The target was ferrous iron transport protein A from a Chloroflexaceae bacterium.

Target sequence: MSDTPQPAPSSPLIPLSLIACGQWVRVRDVTADAKSSHRLQDLGIVRGARLRMVQDDGRLLLVAVGDTRIGLARGLAQRVRVQIEEECAA

Starting minibinder: SVEDELMDILDPIYQILKKYKNPELIKIIRKIVAYLFEKNMKEMEKAFKKLKKLLKKSNIPPSDKKRARKLIKKAMKLQKKIEKEMAKQQ

This is the structural model for those sequences.
């Protein structure tokens, strides 16, 4: 459908480092180098993963992946592109 | 990379703005970053101008407004440089 851009409720892709505390996000892409991408994968930060921003102290982001909290340097978090997800209505 | 250079300026702007919980300021800085990754320099410039206008009208303390305006000016200069370099690489 050439005349159907994605007007869906999905927000634009932004880096994880620009997400506010308490927001839920979905990982859409990881643009880090191979070593960093593999490390993120081991931590569960892969396309389709759902994360919650817990804390951002300006240098380190603390995100929740399931029941685990993961600390990410801002530079690495910047390579994780996400979309904000609204709270589930139910 | 040139994206990384601009992000080194935009992220500090975000960190200033996030302290004041102004949704419109957060929305516009996120749009600027999204346009950067989309390489949409025209919309990015428009968004910078809107950011400056919203900042002027905001209740942010003068010292943080001054810091943010200085960073915005620096970012706009770098955006022009990136735009020229993109033209050379095409």
């Amino acid at each position: 459908m050439s005349d159907t851009p994605q007007p869906a409720p999905s927000s634009p892709l932004i880096p994880l480092s620009l997400i506010a505390c308490g927001q839920w996000v979905r990982v859409r892409d990881v643009t880090a180098d191979a070593k960093s991408s593999h490390r993120l994968q081991d931590l569960g930060i892969v396309r389709g993963a759902r994360l919650r921003m817990v804390q951002d102290d300006g240098r380190l982001l603390l995100v929740a992946v399931g029941d685990t909290r993961i600390g990410l340097a801002r530079g690495l978090a910047q390579r994780v592109r996400v979309q904000i997800e609204e709270e589930c209505a139910a | 990379s040139v994206e990384d250079e601009l992000m080194d300026i935009l992220d500090p702007i975000y960190q200033i703005l996030k302290k004041y919980k102004n949704p419109e300021l957060i929305k516009i800085i996120r749009k600027i970053v999204a346009y950067l990754f989309e390489k949409n320099m025209k919309e990015m410039e428009k968004a910078f101008k809107k950011l400056k206008k919203l900042l002027k009208k905001s209740n942010i303390p003068p010292s943080d407004k001054k810091r943010a305006r200085k960073l915005i000016k620096k970012a706009m200069k770098l955006q022009k440089k990136i735009e020229k370099e993109m033209a050379k690489q095409q």

All structures and binding outcomes here were predicted by computer, not measured in the lab.

In the Y14R+Q15V+F37Y mutant, predicted recognition of the target was far poorer than in the starting design. Binder Tyr14 had rested against target Leu18, and binder Gln15 against target Gly58 and Arg74, each also making a backbone hydrogen bond. Binder Phe37 had covered target Pro15 and Arg81. The mutant could not be placed reliably, so its contacts were unknown.

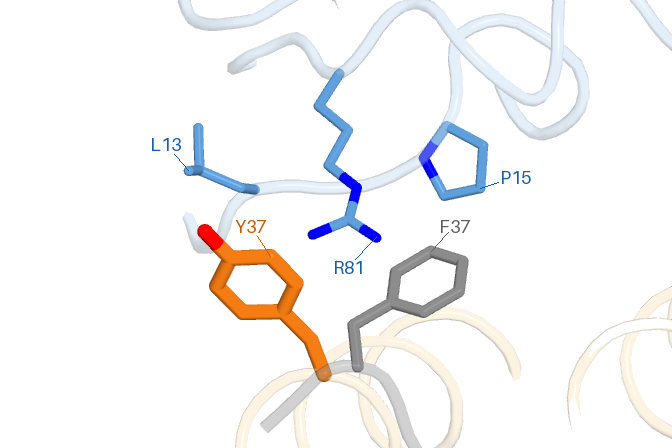
F37Y laid onto the earlier design's pose near target Leu13, Pro15 and Arg81, with the old side chain gray, the new one orange and target residues blue. Only one of the repeated predictions is pictured each time, with dashes for its possible hydrogen bonds; the text counts only contacts that most of the models share.

I29V was probably a neutral change, according to the prediction. Neither side chain touched the target consistently, which may explain why removing a methyl group mattered little. The starting design was retained.

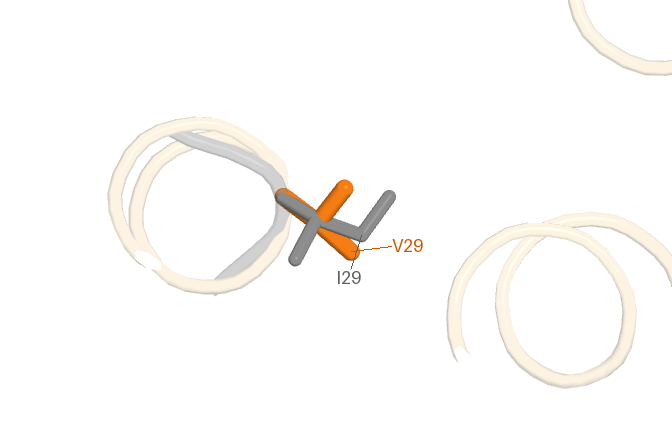
I29V, with no target residue close enough to draw.

For F37Y alone, the computed effect on binding was positive. On the binder's second helix, Tyr37 kept the ring's contacts with target Pro15 and Arg81 and also reached Leu13 and Ile14. The added hydroxyl probably let it cover more of this target loop. This mutant became the best design so far.

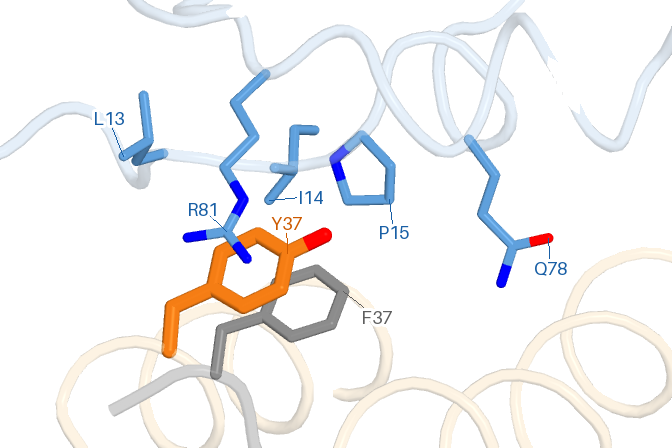
F37Y beside target Leu13, Ile14, Pro15 and Arg81.

If tested, R30Q was expected to fall far behind the best design so far. Like arginine, binder Gln30 hydrogen-bonded to target Gln23 and the Leu18 backbone, but it no longer lay against Ile14. That lost packing may have outweighed a new contact between binder Met7 and target Pro15.

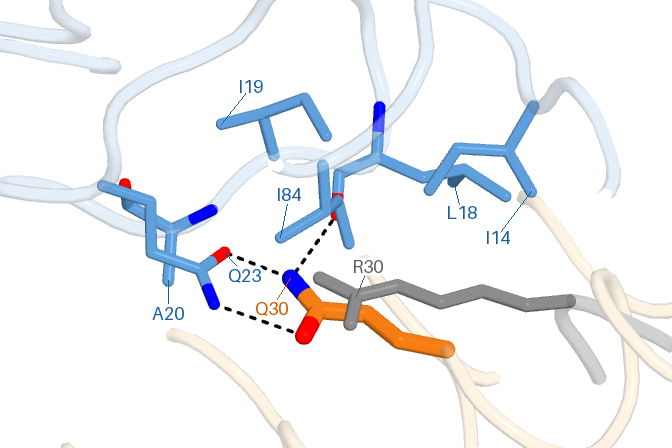
R30Q beside target Ile14, Leu18 and Gln23.

D11E+Y14F+Y37F was predicted to be a large setback. Binder Glu11 kept aspartate's salt bridge to target Arg74, shifted its packing from Arg74 to Gln78, and gained a hydrogen bond to Ser17. Binder Phe14 still touched target Leu18 but could not bond to its backbone, and binder Phe37 lost target Ile14. Binder Glu3 and Met7 also parted from target Arg81 and Gln78, respectively. Undoing F37Y probably contributed.

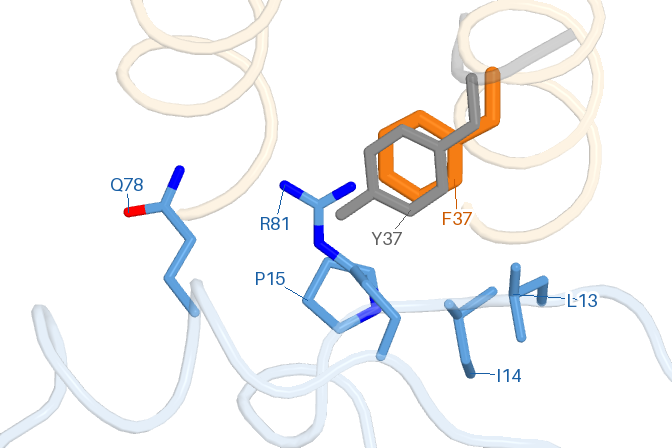
Y37F beside target Leu13, Ile14, Pro15 and Arg81.

With D11E+Y14R+Q15R, modelled recognition was far poorer than in the best design so far, and no dependable pose emerged. Binder Asp11 and Gln15 had both contacted target Arg74, while binder Tyr14 had met target Leu18. New positive charges beside an arginine and a hydrophobic leucine were plausibly a poor match.

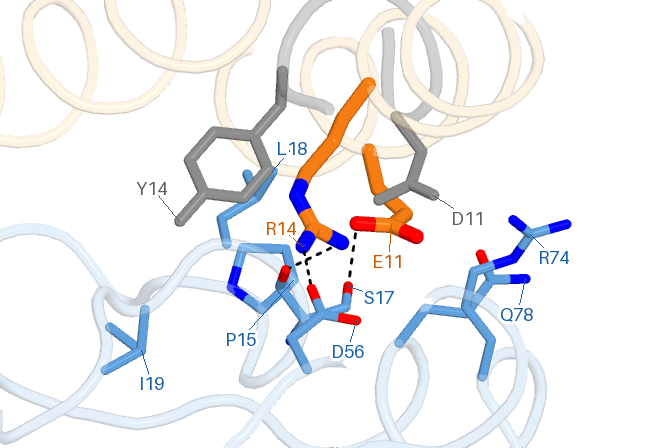
Y14R and D11E near target Ser17, Leu18, Arg74 and Gln78.

M7L+D11A+Y37F was, by prediction, a much worse binder, and its position on the target was uncertain. Binder Met7 had leaned on target Gln78, and binder Tyr37 on the loop around target Pro15. Alanine could not replace the salt bridge from binder Asp11 to target Arg74, a possible cost on top of losing the tyrosine.

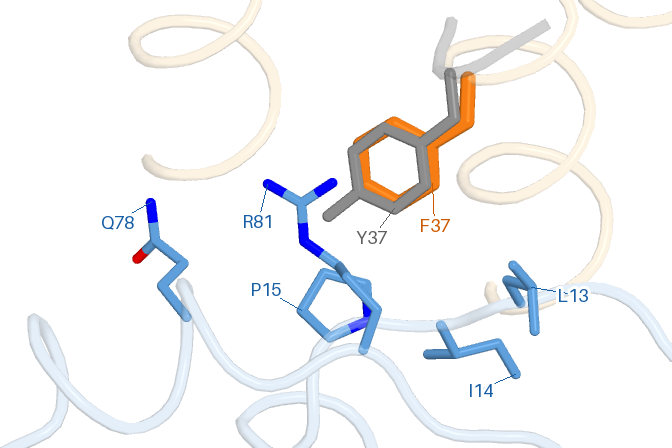
Y37F with target Pro15, Gln78 and Arg81.

For Y14F+R30Q+V33A, the computed outcome was better binding than in the best design so far, and all three edits were carried forward. Binder Phe14 stayed against target Leu18 without the hydrogen bond, while binder Ala33 kept target Pro15 but left Leu18. This time binder Gln30 preserved arginine's packing on target Ile14 as well as its hydrogen bonds.

Elsewhere, binder Met7 reached target Pro15, and binder Asp8 and Lys18 gained hydrogen bonds to target Gln78 and the Asp56 backbone, respectively. Binder Glu3 lost its salt bridge to target Arg81. R30Q had fared badly alone, so its effect evidently depended on its neighbors. Perhaps three smaller side chains together let the helices settle differently.

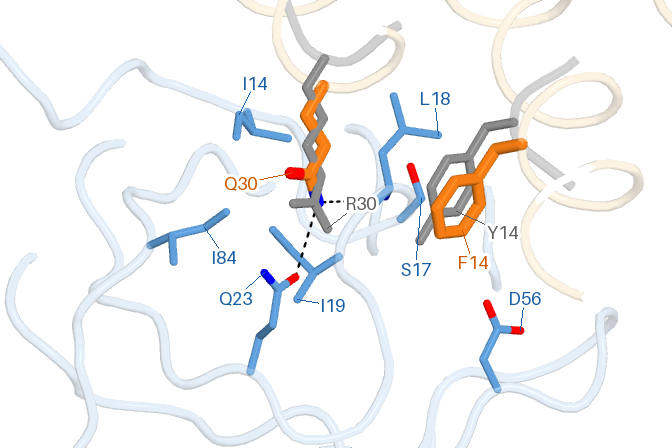
R30Q and Y14F near target Ile14, Leu18 and Gln23.

In a test, D4S+F14V+Q30M was expected to trail the best design so far by a wide margin. Binder Asp4 had only grazed target Gln78, whereas binder Phe14 and Gln30 had both engaged target Leu18. Valine offers less surface than a ring, and methionine cannot reproduce glutamine's hydrogen bonds. Without a trustworthy pose, these explanations remained tentative.

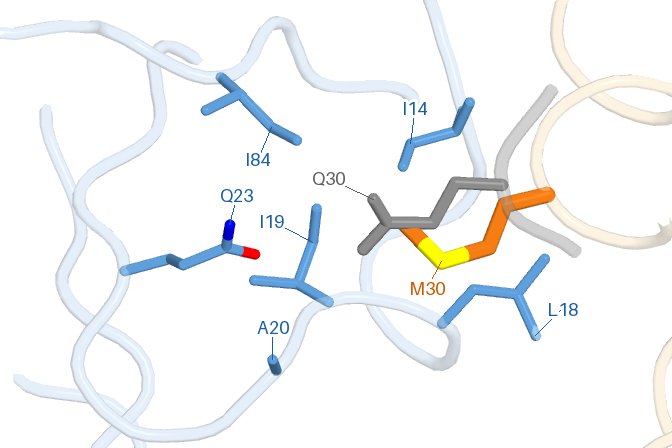
Q30M beside target Ile14, Leu18 and Gln23.

D11M+A33Q+Y37F was a major predicted setback. It removed the charge that paired with target Arg74, put a larger polar group where binder Ala33 had met target Pro15, and reversed the helpful tyrosine edit. No reliable complex emerged to show which mattered most.

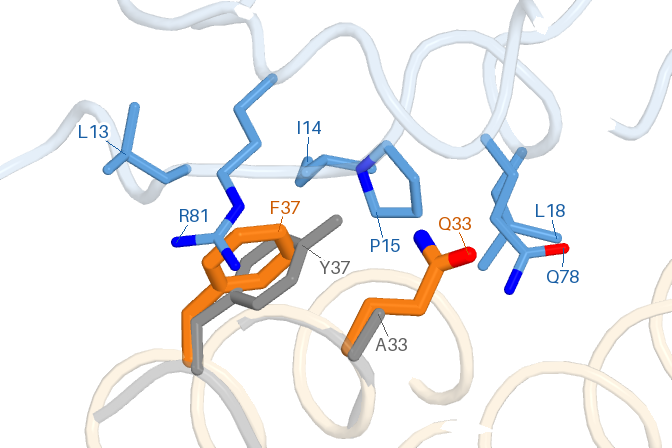
Y37F and A33Q laid onto the earlier design's pose near target Pro15, Leu18 and Arg81.

In the M7L+D11E+Q15L mutant, predicted recognition improved, making it the best design so far. Binder Glu11 retained the packing and salt bridge with target Arg74, added hydrogen bonds to Ser17 and Gln78, and lay along Gln78, probably thanks to its extra length. Binder Leu15 gave up the hydrogen bond to the target Gly58 backbone but still covered Gly58 and Arg74. Binder Leu7 kept target Gln78 and lost Pro15.

Binder Ile29 now reached target Leu18. Binder Lys18 lost its salt bridge to target Asp56 but also escaped the like charge of Arg74. No single edit could be credited, and D11E had already appeared in two poor combinations.

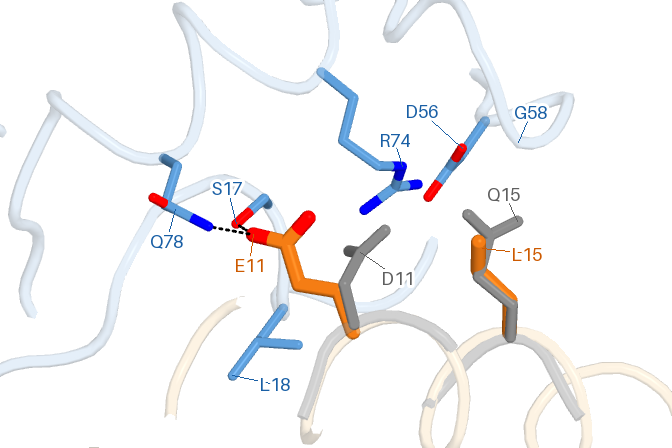
D11E and Q15L near target Ser17, Gly58, Arg74 and Gln78.

L10Q+A34G+E38D was probably a worse binder, as modelled. Binder position 10 only brushed target Leu18 before and after. Binder Gly34 loosened alanine's contact with target Pro12, and binder Asp38 lost glutamate's faint touch there. Packing by binder Glu11, Ile29 and Ala33 also diminished, although binder Leu7 gained target Pro15. Glycine may have made the second helix less stable.

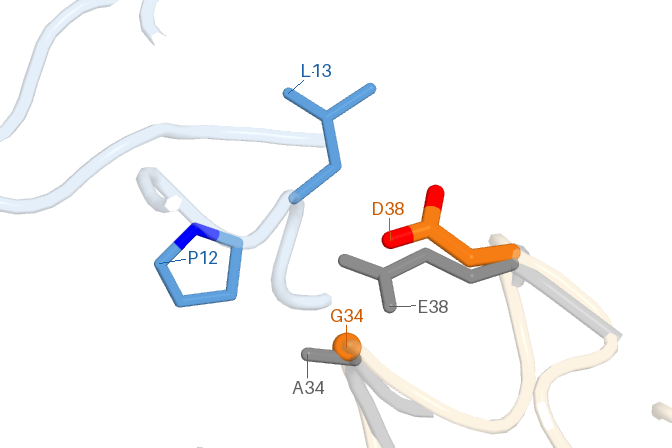
A34G and E38D near target Pro12 and Leu13.

For D8Q+F14G+Y37P, the computed effect on binding was strongly negative. Binder Gln8 lost the hydrogen bond to target Gln78, binder Gly14 scarcely reached target Leu18, and binder Pro37 held none of tyrosine's contacts. Binder Lys18 found new partners around target Leu18, but binder Asp4, Leu7 and Glu11 each lost an interaction. Removing both rings probably stripped away important packing, and glycine and proline also tend to disrupt helices.

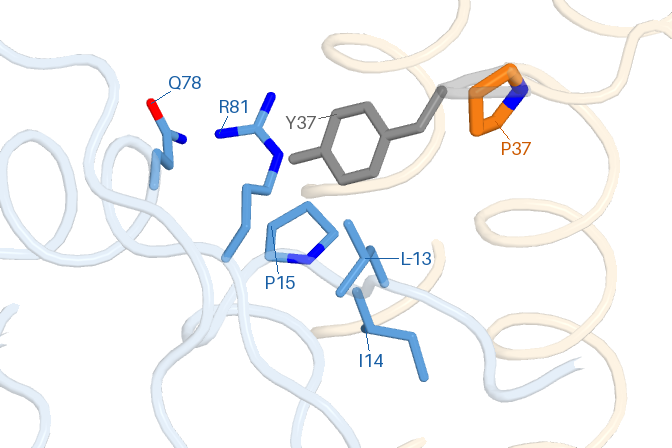
Y37P beside target Leu13, Ile14, Pro15 and Arg81.

If tested, K18Y+I29M+Q30L was expected to finish far behind the best design so far. Binder Lys18 had bonded to the target Asp56 backbone, and binder Ile29 had touched target Leu18. Leucine at binder position 30 could not supply the hydrogen bonds to target Gln23 and the Leu18 backbone. That was one plausible cause, but the pose was too uncertain to interpret.

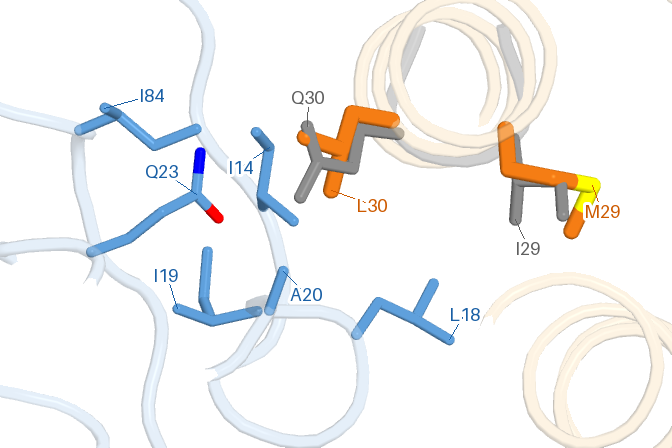
Q30L and I29M laid onto the earlier design's pose near target Ile14, Leu18 and Gln23.

L15N+I29T+Y37F was predicted to be a large step backward. Binder Asn15 left target Gly58 and only skimmed Arg74, binder Thr29 lost target Leu18, and binder Glu11 no longer packed against target Arg74 or Gln78. Binder Phe37 kept all of tyrosine's partners, so the contacts pointed more toward the two smaller, polar replacements, without isolating either.

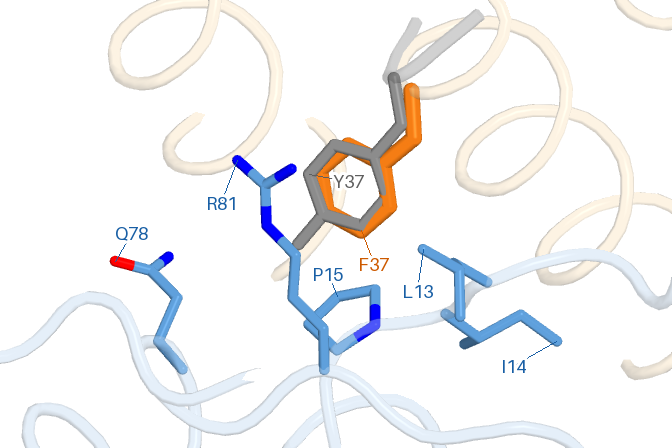
Y37F near target Leu13, Ile14, Pro15 and Arg81.

With E3W+F14I+A34Y, modelled recognition was far poorer than in the best design so far. Binder Trp3 lost glutamate's salt bridge to target Arg81 and found no lasting substitute. Binder Ile14 and Tyr34 still met target Leu18 and Pro12, respectively. However, binder Asp4 lost its salt bridge to target Arg79, and binder Leu7 and Glu11 lost packing, suggesting that the first helix sat less snugly.

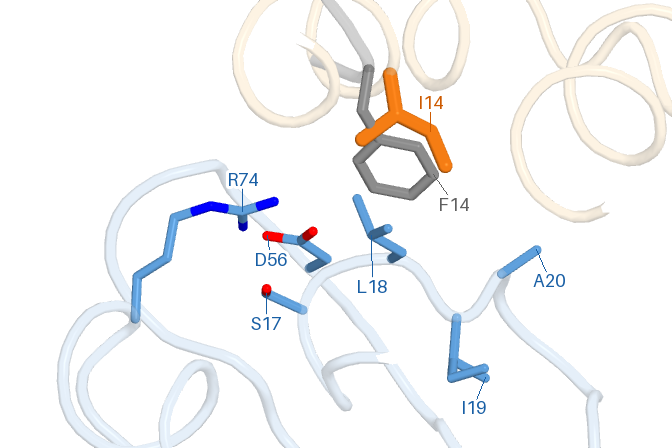
F14I beside target Ser17, Leu18 and Ile19.

The best design overall combined M7L+D11E+Y14F+Q15L+R30Q+V33A+F37Y. Its interface was modelled with confidence, and it was predicted to bind far better than the starting design.

Final sequence: SVEDELLDILEPIFLILKKYKNPELIKIIQKIAAYLYEKNMKEMEKAFKKLKKLLKKSNIPPSDKKRARKLIKKAMKLQKKIEKEMAKQQ

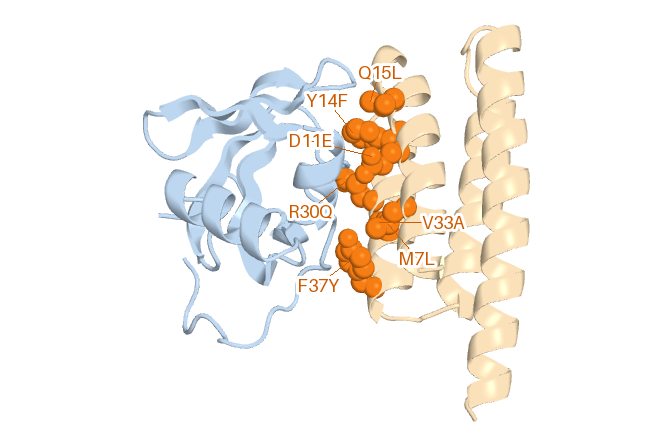
The whole final complex, with the target pale blue, the binder pale orange and side chains that differ from the start as orange spheres.

Against the target loop from Pro12 to Leu18, the predictions favored aromatic rings at binder positions 14 and 37. Tyr37 was the only improvement shown by a single edit. They also favored a hydrogen-bonding side chain at binder position 30, facing target Gln23 and the Leu18 backbone. Glutamine served there alongside binder Phe14 and Ala33, but not as a lone edit. Binder Ile29 and Ala34 completed the nonpolar packing.

Along the binder's first helix, the favored design placed acidic Glu3, Asp4 and Glu11 opposite target Arg81, Arg79 and Arg74, respectively. Binder Leu7 and Asp8 met target Gln78, binder Leu15 covered target Gly58 and Arg74, and binder Lys18 bonded to the target Asp56 backbone.

The predictions disfavored binders with no acid at position 11, no ring at 14, a nonpolar residue at 30, or glycine or proline in the contacting helices. These warnings all came from combined edits, so they applied less certainly to any one substitution.